The target is an ArsR family transcriptional regulator from Bacillota.

Target sequence: MKMTKEYQEAMRKKAELLKAIAHPVRLCLTRKLYENGKCNVTYFTDCLETSQSNISQHLAKMRDLGVVDCEKEGQTVYYFIKDDSIKHIMSVLFDEKKER

Starting antibody Fv, with heavy (HC) and light (LC) chains each numbered sequentially: VH: EVQLQESGPSLVKPSQTLSLTCSVTGDSIKDVQWSWIRKFPGNKLEYMGYIQGDGDPYYHPSLKSRISITRDTSKNQYYLQLNSVTTEDTATYYCASWARGVWGAGTTVTVSS VL: DIVLTQSPATLSVTPGDSVSLSCRASQSISSDLHWYQQKSHESPRLLIKYASIRLSGIPSRFSGSGSGTDFTLSINSVETEDFGMYFCQQSHSFTYTFGGGTKLEIK

The predicted pose of the binder on its target:
Amino acid sequence: MKMTKEYQEAMRKKAELLKAIAHPVRLCLTRKLYENGKCNVTYFTDCLETSQSNISQHLAKMRDLGVVDCEKEGQTVYYFIKDDSIKHIMSVLFDEKKER
Amino acid sequence: EVQLQESGPSLVKPSQTLSLTCSVTGDSIKDVQWSWIRKFPGNKLEYMGYIQGDGDPYYHPSLKSRISITRDTSKNQYYLQLNSVTTEDTATYYCASWARGVWGAGTTVTVSS
Amino acid sequence: DIVLTQSPATLSVTPGDSVSLSCRASQSISSDLHWYQQKSHESPRLLIKYASIRLSGIPSRFSGSGSGTDFTLSINSVETEDFGMYFCQQSHSFTYTFGGGTKLEIK
């Protein structure tokens, strides 16, 4: 069975999403957004003990790769998880054991 | 285990300020978003607003002119102030953690002369 | 404000029945829809977040589905402890809103 262009593109997009969270800082940012919903960048500086500039660069990368998006409320920019598969991955990795 | 408990007056006169305290145990209020929600007679719920882990609040636009949500991280408490109340503010007030999926027991506040 | 319309307003069933509760949004909210239960004399508790993610400790008979504007909470084989109010809530906009609720009651 040969691999179609559509299949190759789907695999590439899935791989890019996984790569977008395959970093300790970005994984923590993604987890925090999953747990808290929309958050501004200031929220993360206290949690990760790193600069706003570094966090903003990571969030920008995750946005470019389709994991997160942002909205303005007044003068504050808030981030949130855009991709539904990422929400499920966060559940698998970080939620407590679920009742059967 | 995260637990939330509301405290404050059960009766407030019209035009006064309603002030409530949420005491949080089992988690730091720095870690997640913390909310105030009220339930009116007739079972209608209103999400009044929330405060983020860094202290940045968001308010429902209909309340923005008279609501304030603040916190004291040293006491692990966050607060609601609602100014210029009317009888339409009579409700059960809950503090809640959306991320944790837990709510306080609720406190009923009646606004009456 | 994003309006969430829950139906039916009241659902009368016998324990053991399987039921579906509907929540319809006035605009697309992606998967940013959450389900709460409130039993008599109790605080609400979160059952399902992001349309389909069941919280830890919630029985597997509860499940959620949907995306966009149409969302469903399903309860497979209702138990006597399940009777009460069910609310949906969206976090798609900054102004979070609730549905009007569905009362699940014994027939």

Every structure and binding effect described here is predicted by computation, not measured.

## LC 91 and 93

What does LC S91→D + LC S93→N do? By the model, it makes binding far less likely, so the starting design remains the baseline. Both CDR-L3 serines only graze target K38. The mutant cannot be placed reliably on the target, so its contacts offer no explanation.

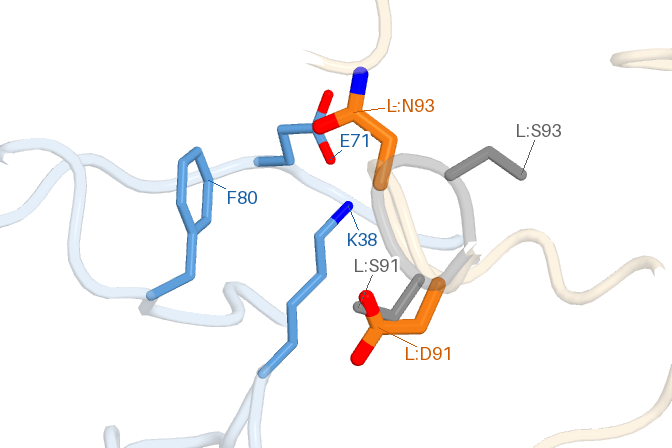
LC S91→D + LC S93→N overlaid on the baseline pose, with old side chains gray, new ones orange, and target K38, E71 and F80 blue. In every panel, a dashed line is a polar contact in that particular model; a bond that most other predictions lack is treated as absent in the text.

## HC 57 and LC 32

How does HC P57→Y + LC D32→Y fare? It is predicted to be about as likely to bind, and the baseline stays. HC 57 has no lasting contact either way. In CDR-L1, LC 32 trades its salt bridge to target K87 for packing against target F80 and K87 and a hydrogen bond to the I81 backbone, which may compensate.

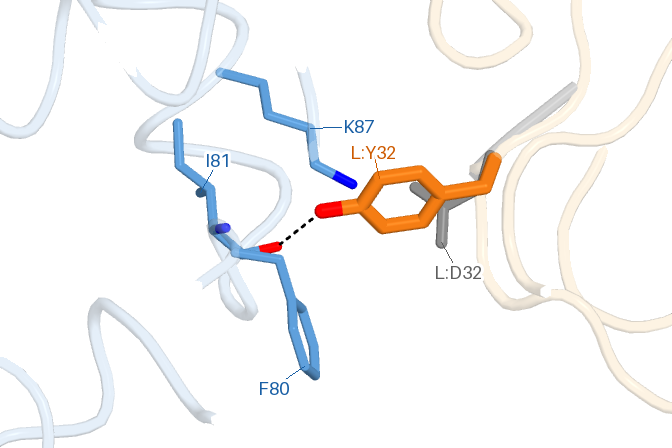
LC D32→Y beside target F80, I81 and K87.

## LC 30 and 56

What about LC S30→G + LC S56→D? The model finds this mutant less likely to bind and gives it no dependable pose. LC S30 has no regular partner, while LC S56 in CDR-L2 rests against target E96 and hydrogen-bonds to the K97 backbone. An aspartate there might repel the glutamate.

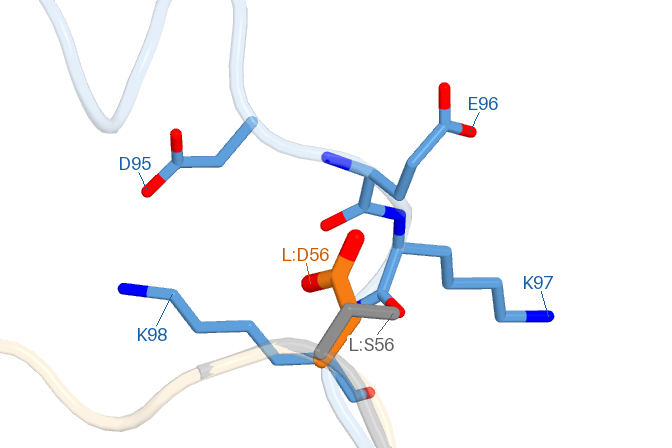
LC S56→D overlaid on the baseline pose, near target D95, E96, K97 and K98.

## HC 31 and LC 94

What follows from HC D31→I + LC F94→Y? Binding becomes more likely in the model, and this mutant is the new baseline. HC 31 in CDR-H1 still only brushes the target. LC Y94 keeps a ring against target K38, E73 and Y78 but leaves E71. Elsewhere, HC R100 gains a salt bridge to target E35, which may help, though neither replacement can be credited alone.

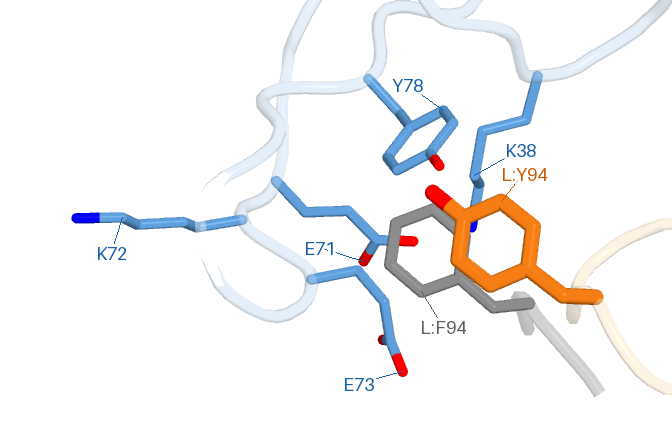
LC F94→Y among target K38, E71, E73 and Y78.

## HC 32 and 54, LC 32

Where does HC V32→Y + HC D54→W + LC D32→E lead? This mutant is far less likely to bind, by the model. In the baseline, HC V32 skims target E35 and N36, HC D54 lies against target Y43, and LC D32 pairs with target K87. The larger side chains may crowd the interface, but no reliable pose emerges to show it.

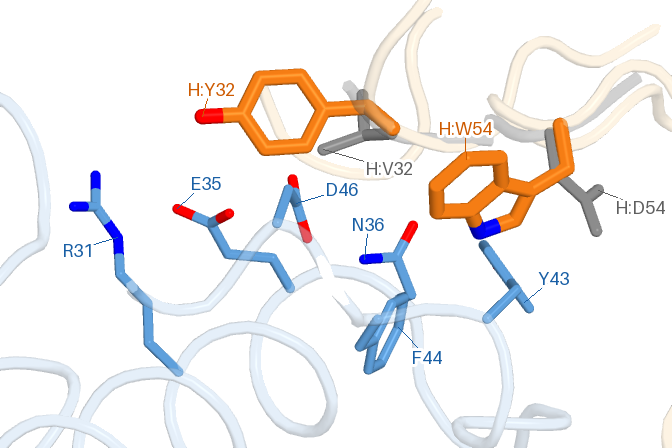
HC V32→Y + HC D54→W overlaid on the baseline pose, near target E35, N36, Y43 and D46.

## HC 100 and LC 94

What happens with HC R100→H + LC Y94→D? The predicted likelihood of binding falls sharply, and the pose becomes uncertain. The replacements remove both the CDR-H3 arginine that pairs with target E35 and the ring lying against target K38, E73 and Y78. The new aspartate could also repel target E73.

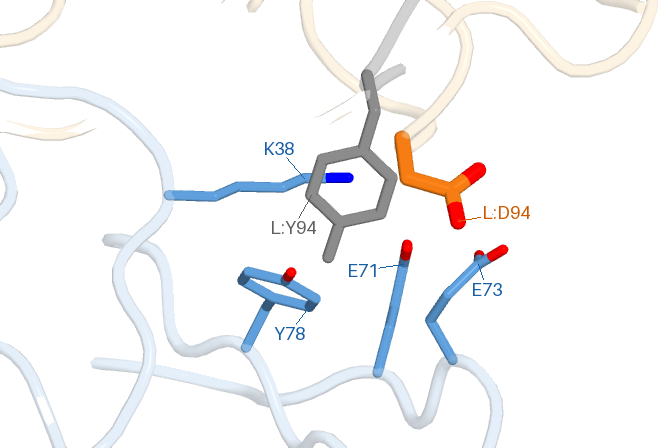
LC Y94→D with target K38, E71, E73 and Y78.

## HC 30 and LC 94

How does HC K30→Q + LC Y94→H compare? The model makes it more likely to bind, and it becomes the baseline. HC 30 has no persistent contact before or after. LC H94 stays against target Y78 and now hydrogen-bonds to target E73. A compact ring that donates a hydrogen bond plausibly suits this aromatic and acidic patch, although its effect is not isolated.

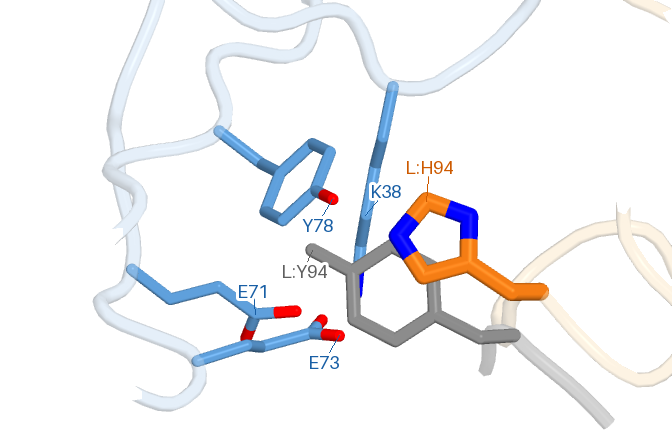
LC Y94→H with target K38, E71, E73 and Y78.

## LC 50 and 96

What comes of LC Y50→M + LC Y96→R? Binding is predicted to be much less likely. LC Y50 lies against target Y34 and K87 and hydrogen-bonds to the Y34 backbone. Methionine, lacking both ring and hydroxyl, retains only target K87, which may explain the drop. LC 96 grazes target N36 either way, though its new charge could also matter.

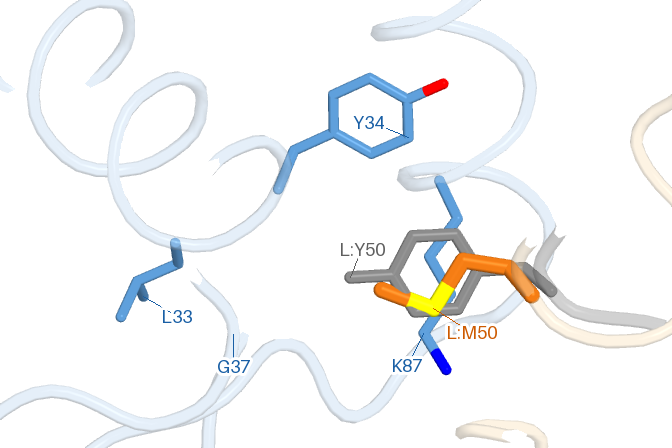
LC Y50→M beside target L33, Y34, G37 and K87.

## HC 34 and 54, LC 32

What about HC W34→R + HC D54→N + LC D32→N? This mutant is more likely to bind, by the model, and all three replacements join the baseline. HC N54 in CDR-H2 keeps target Y43 and adds packing and a hydrogen bond with target D46. A neutral amide probably suits that acidic neighbour better than aspartate does. LC N32 holds target K87 by a hydrogen bond instead of a salt bridge, while HC 34 still has no lasting contact. HC Q33 also settles against target N36. The credit remains shared.

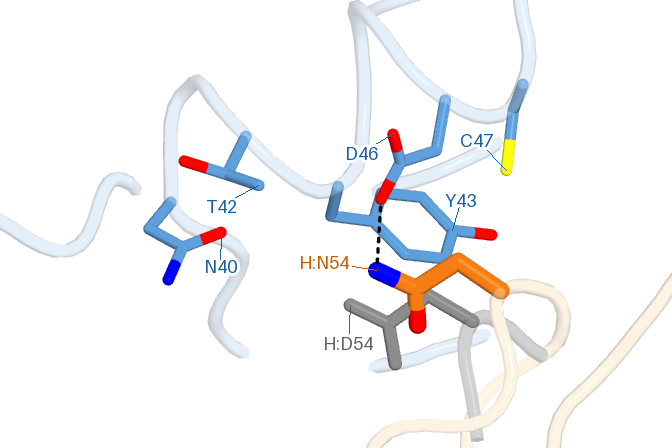
HC D54→N near target N40, Y43 and D46.

## HC 100, LC 50 and 56

How does HC R100→G + LC Y50→W + LC S56→Y turn out? The model rates it far less likely to bind. Glycine gives up the salt bridge to target E35, though it also removes a positive charge near target R31. Tryptophan still covers target Y34 and K87 but loses the backbone hydrogen bond. LC Y56 likewise touches target K97 and K98 without serine's bond to the K98 backbone. Packing seems a poor substitute for these polar links.

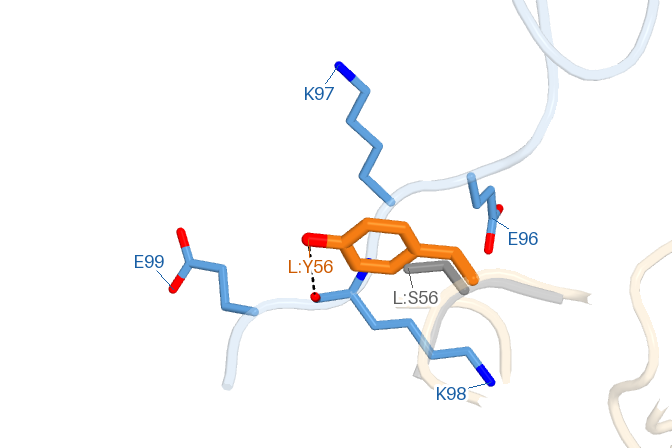
LC S56→Y beside target E96, K97, K98 and E99.

## LC 52 and 92

What does LC S52→W + LC H92→V bring? It brings a much lower predicted chance of binding. LC 92 bonds to target K38 through its own backbone, and valine preserves that. LC 52 in CDR-L2 exchanges a hydrogen bond to target H88 for bulky packing. Some HC contacts with target N36 and D46 also vanish, suggesting that the antibody shifts.

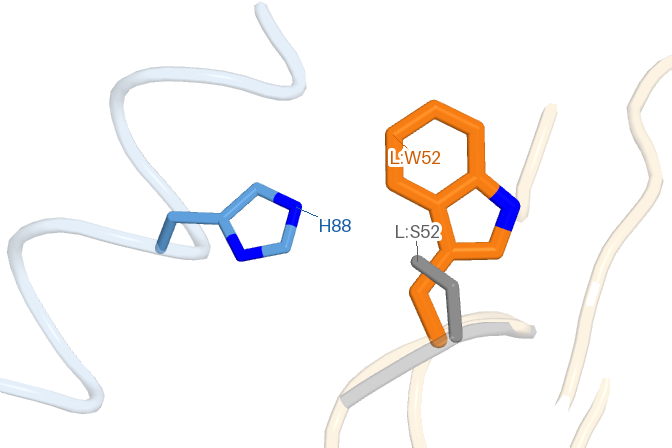
LC S52→W beside target H88.

## HC 99, LC 93 and 94

And HC A99→D + LC S93→Q + LC H94→L? By the model, binding is far less likely. HC D99 puts an acid against target E35, where alanine sits uncharged. Leucine keeps target Y78 but loses K38 and the hydrogen bond to E73, while LC 93 remains marginal. Repulsion and the missing bond are plausible causes, amid other rearranged contacts.

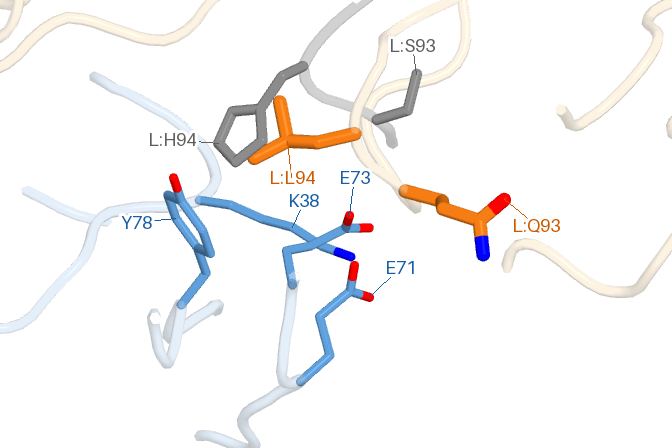
LC S93→Q + LC H94→L near target K38, E71, E73 and Y78.

## HC 33 and LC 94

Where does HC Q33→Y + LC H94→Y leave the design? It leaves it much less likely to bind in the model. HC Y33 reaches target Y43 and the K38 backbone but drops glutamine's bond to the N36 backbone, which HC Q52 also loses. LC Y94 touches target E73 without a hydrogen bond. The new contacts apparently fail to repay those losses.

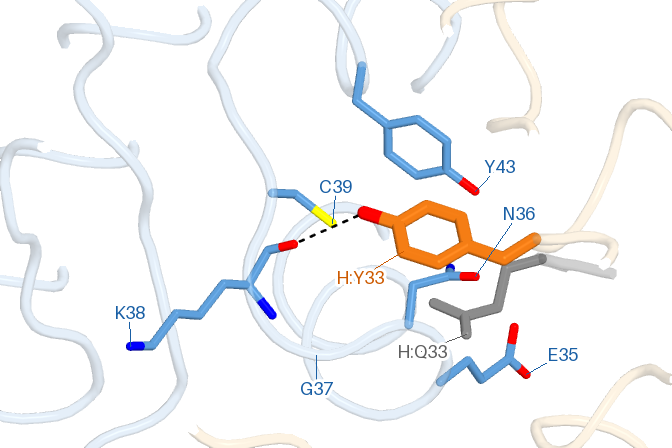
HC Q33→Y among target N36, K38 and Y43.

## HC 58 and LC 52

What is the effect of HC Y58→F + LC S52→L? The computed likelihood of binding goes down. Each replacement removes a hydroxyl and its hydrogen bond: HC F58 in CDR-H2 now scarcely reaches target Y78, and LC L52 merely leans on target H88. Either loss could matter, as could reduced HC contact with target K32 and N36.

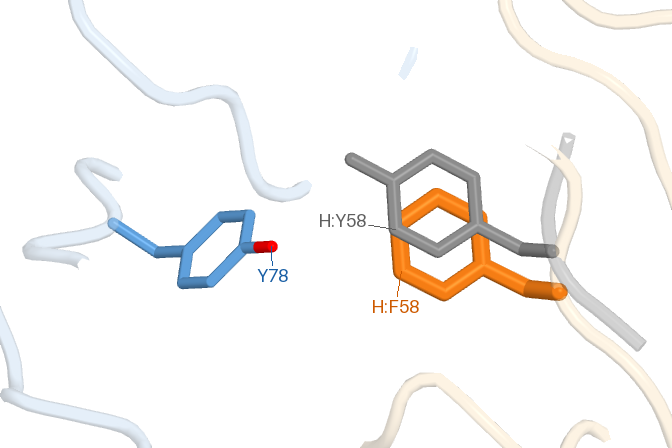
HC Y58→F beside target Y78.

## HC 31, LC 50 and 94

How does HC I31→Y + LC Y50→D + LC H94→L do? The model judges it far less likely to bind. LC D50 gains a salt bridge to target K87 but abandons Y34, and LC L94 cannot hydrogen-bond to target E73. HC 31 moves from target K32 to N36 and D46. The LC losses may outweigh the new charge pair.

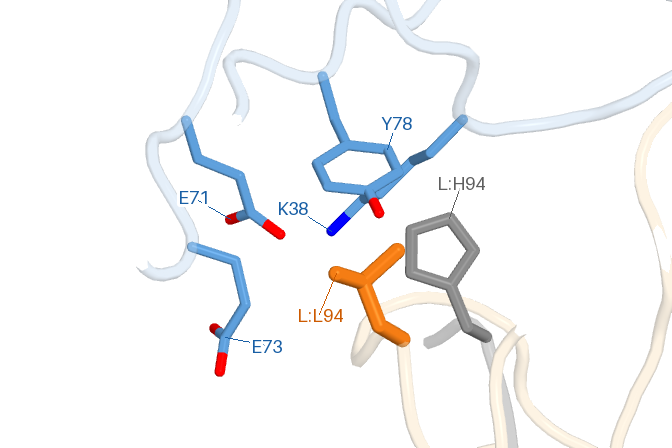
LC H94→L with target K38, E71, E73 and Y78.

## HC 54 and LC 53

What happens with HC N54→S + LC I53→L? This mutant is less likely to bind, by the model. Leucine meets target K87, H88 and S91 just as isoleucine does. Serine keeps target Y43 but loses D46, perhaps because it is too short, making HC 54 the likelier cause.

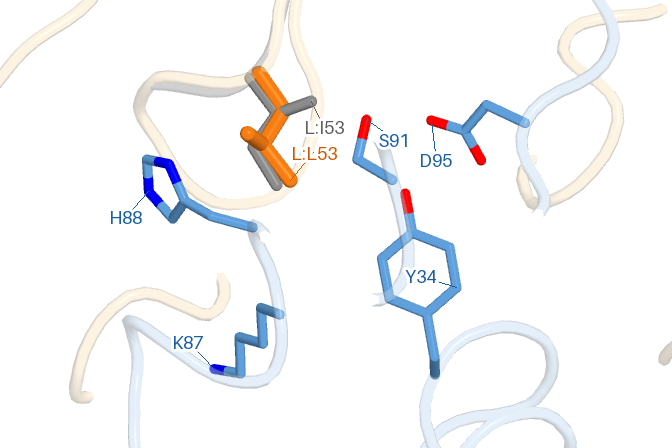
LC I53→L against target K87, H88 and S91.

## HC 53 and 58, LC 49

What follows from HC G53→E + HC Y58→R + LC K49→R? Binding becomes far less likely in the prediction. HC E53 forms a salt bridge with target K32 but approaches the like charge of D46. HC R58 keeps target Y78 and pairs with E73. In the framework, LC R49 still touches target Y34 but loses lysine's hydrogen bond to it and the salt bridge to target D95. Those losses and the repulsion may outweigh the added bridges.

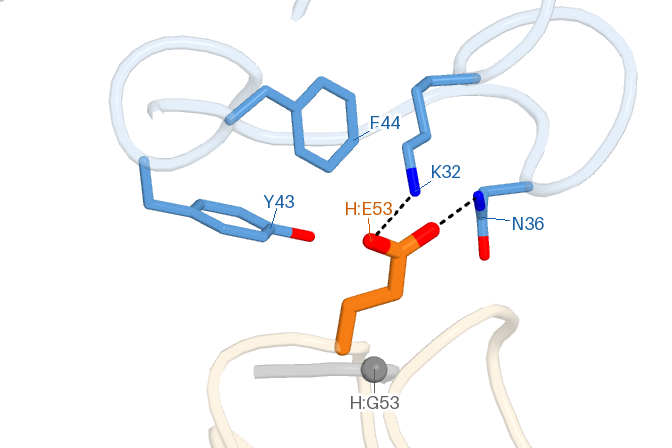
HC G53→E near target K32, N36, Y43 and F44.

## What the predictions favor

The best design carries HC K30→Q + HC D31→I + HC W34→R + HC D54→N + LC D32→N + LC F94→H. By the model, it is far more likely to bind than the starting antibody, and its interface is predicted with confidence.

Final sequence: VH: EVQLQESGPSLVKPSQTLSLTCSVTGDSIQIVQRSWIRKFPGNKLEYMGYIQGNGDPYYHPSLKSRISITRDTSKNQYYLQLNSVTTEDTATYYCASWARGVWGAGTTVTVSS VL: DIVLTQSPATLSVTPGDSVSLSCRASQSISSNLHWYQQKSHESPRLLIKYASIRLSGIPSRFSGSGSGTDFTLSINSVETEDFGMYFCQQSHSHTYTFGGGTKLEIK

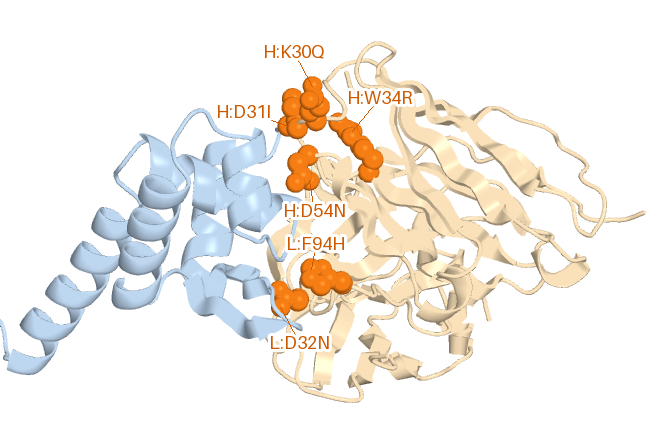
The final complex, with the target pale blue, the binder pale orange and side chains that differ from the start as orange spheres.

What does this target want from a binder? Because the replacements come in groups, each preference is an inference. On the HC, the predictions favor glutamines at 33 and 52 for target N36, a neutral amide at 54 for target Y43 and D46, tyrosine at 58 for target Y78, and arginine at 100 for target E35.

On the LC, they favor lysine at 49 and tyrosine at 50 around target Y34, a small hydroxyl at 52 for target H88, and histidine at 94 for target E73 and Y78. LC S31, LC N32 and the hydrophobic LC I53 gather around target K87, which does not appear to need a salt bridge.

The predictions argue against placing acids beside target E35, D46, E73 or E96, and against trading the hydrogen bonds at LC 50, 52, 56 and 94 for packing alone.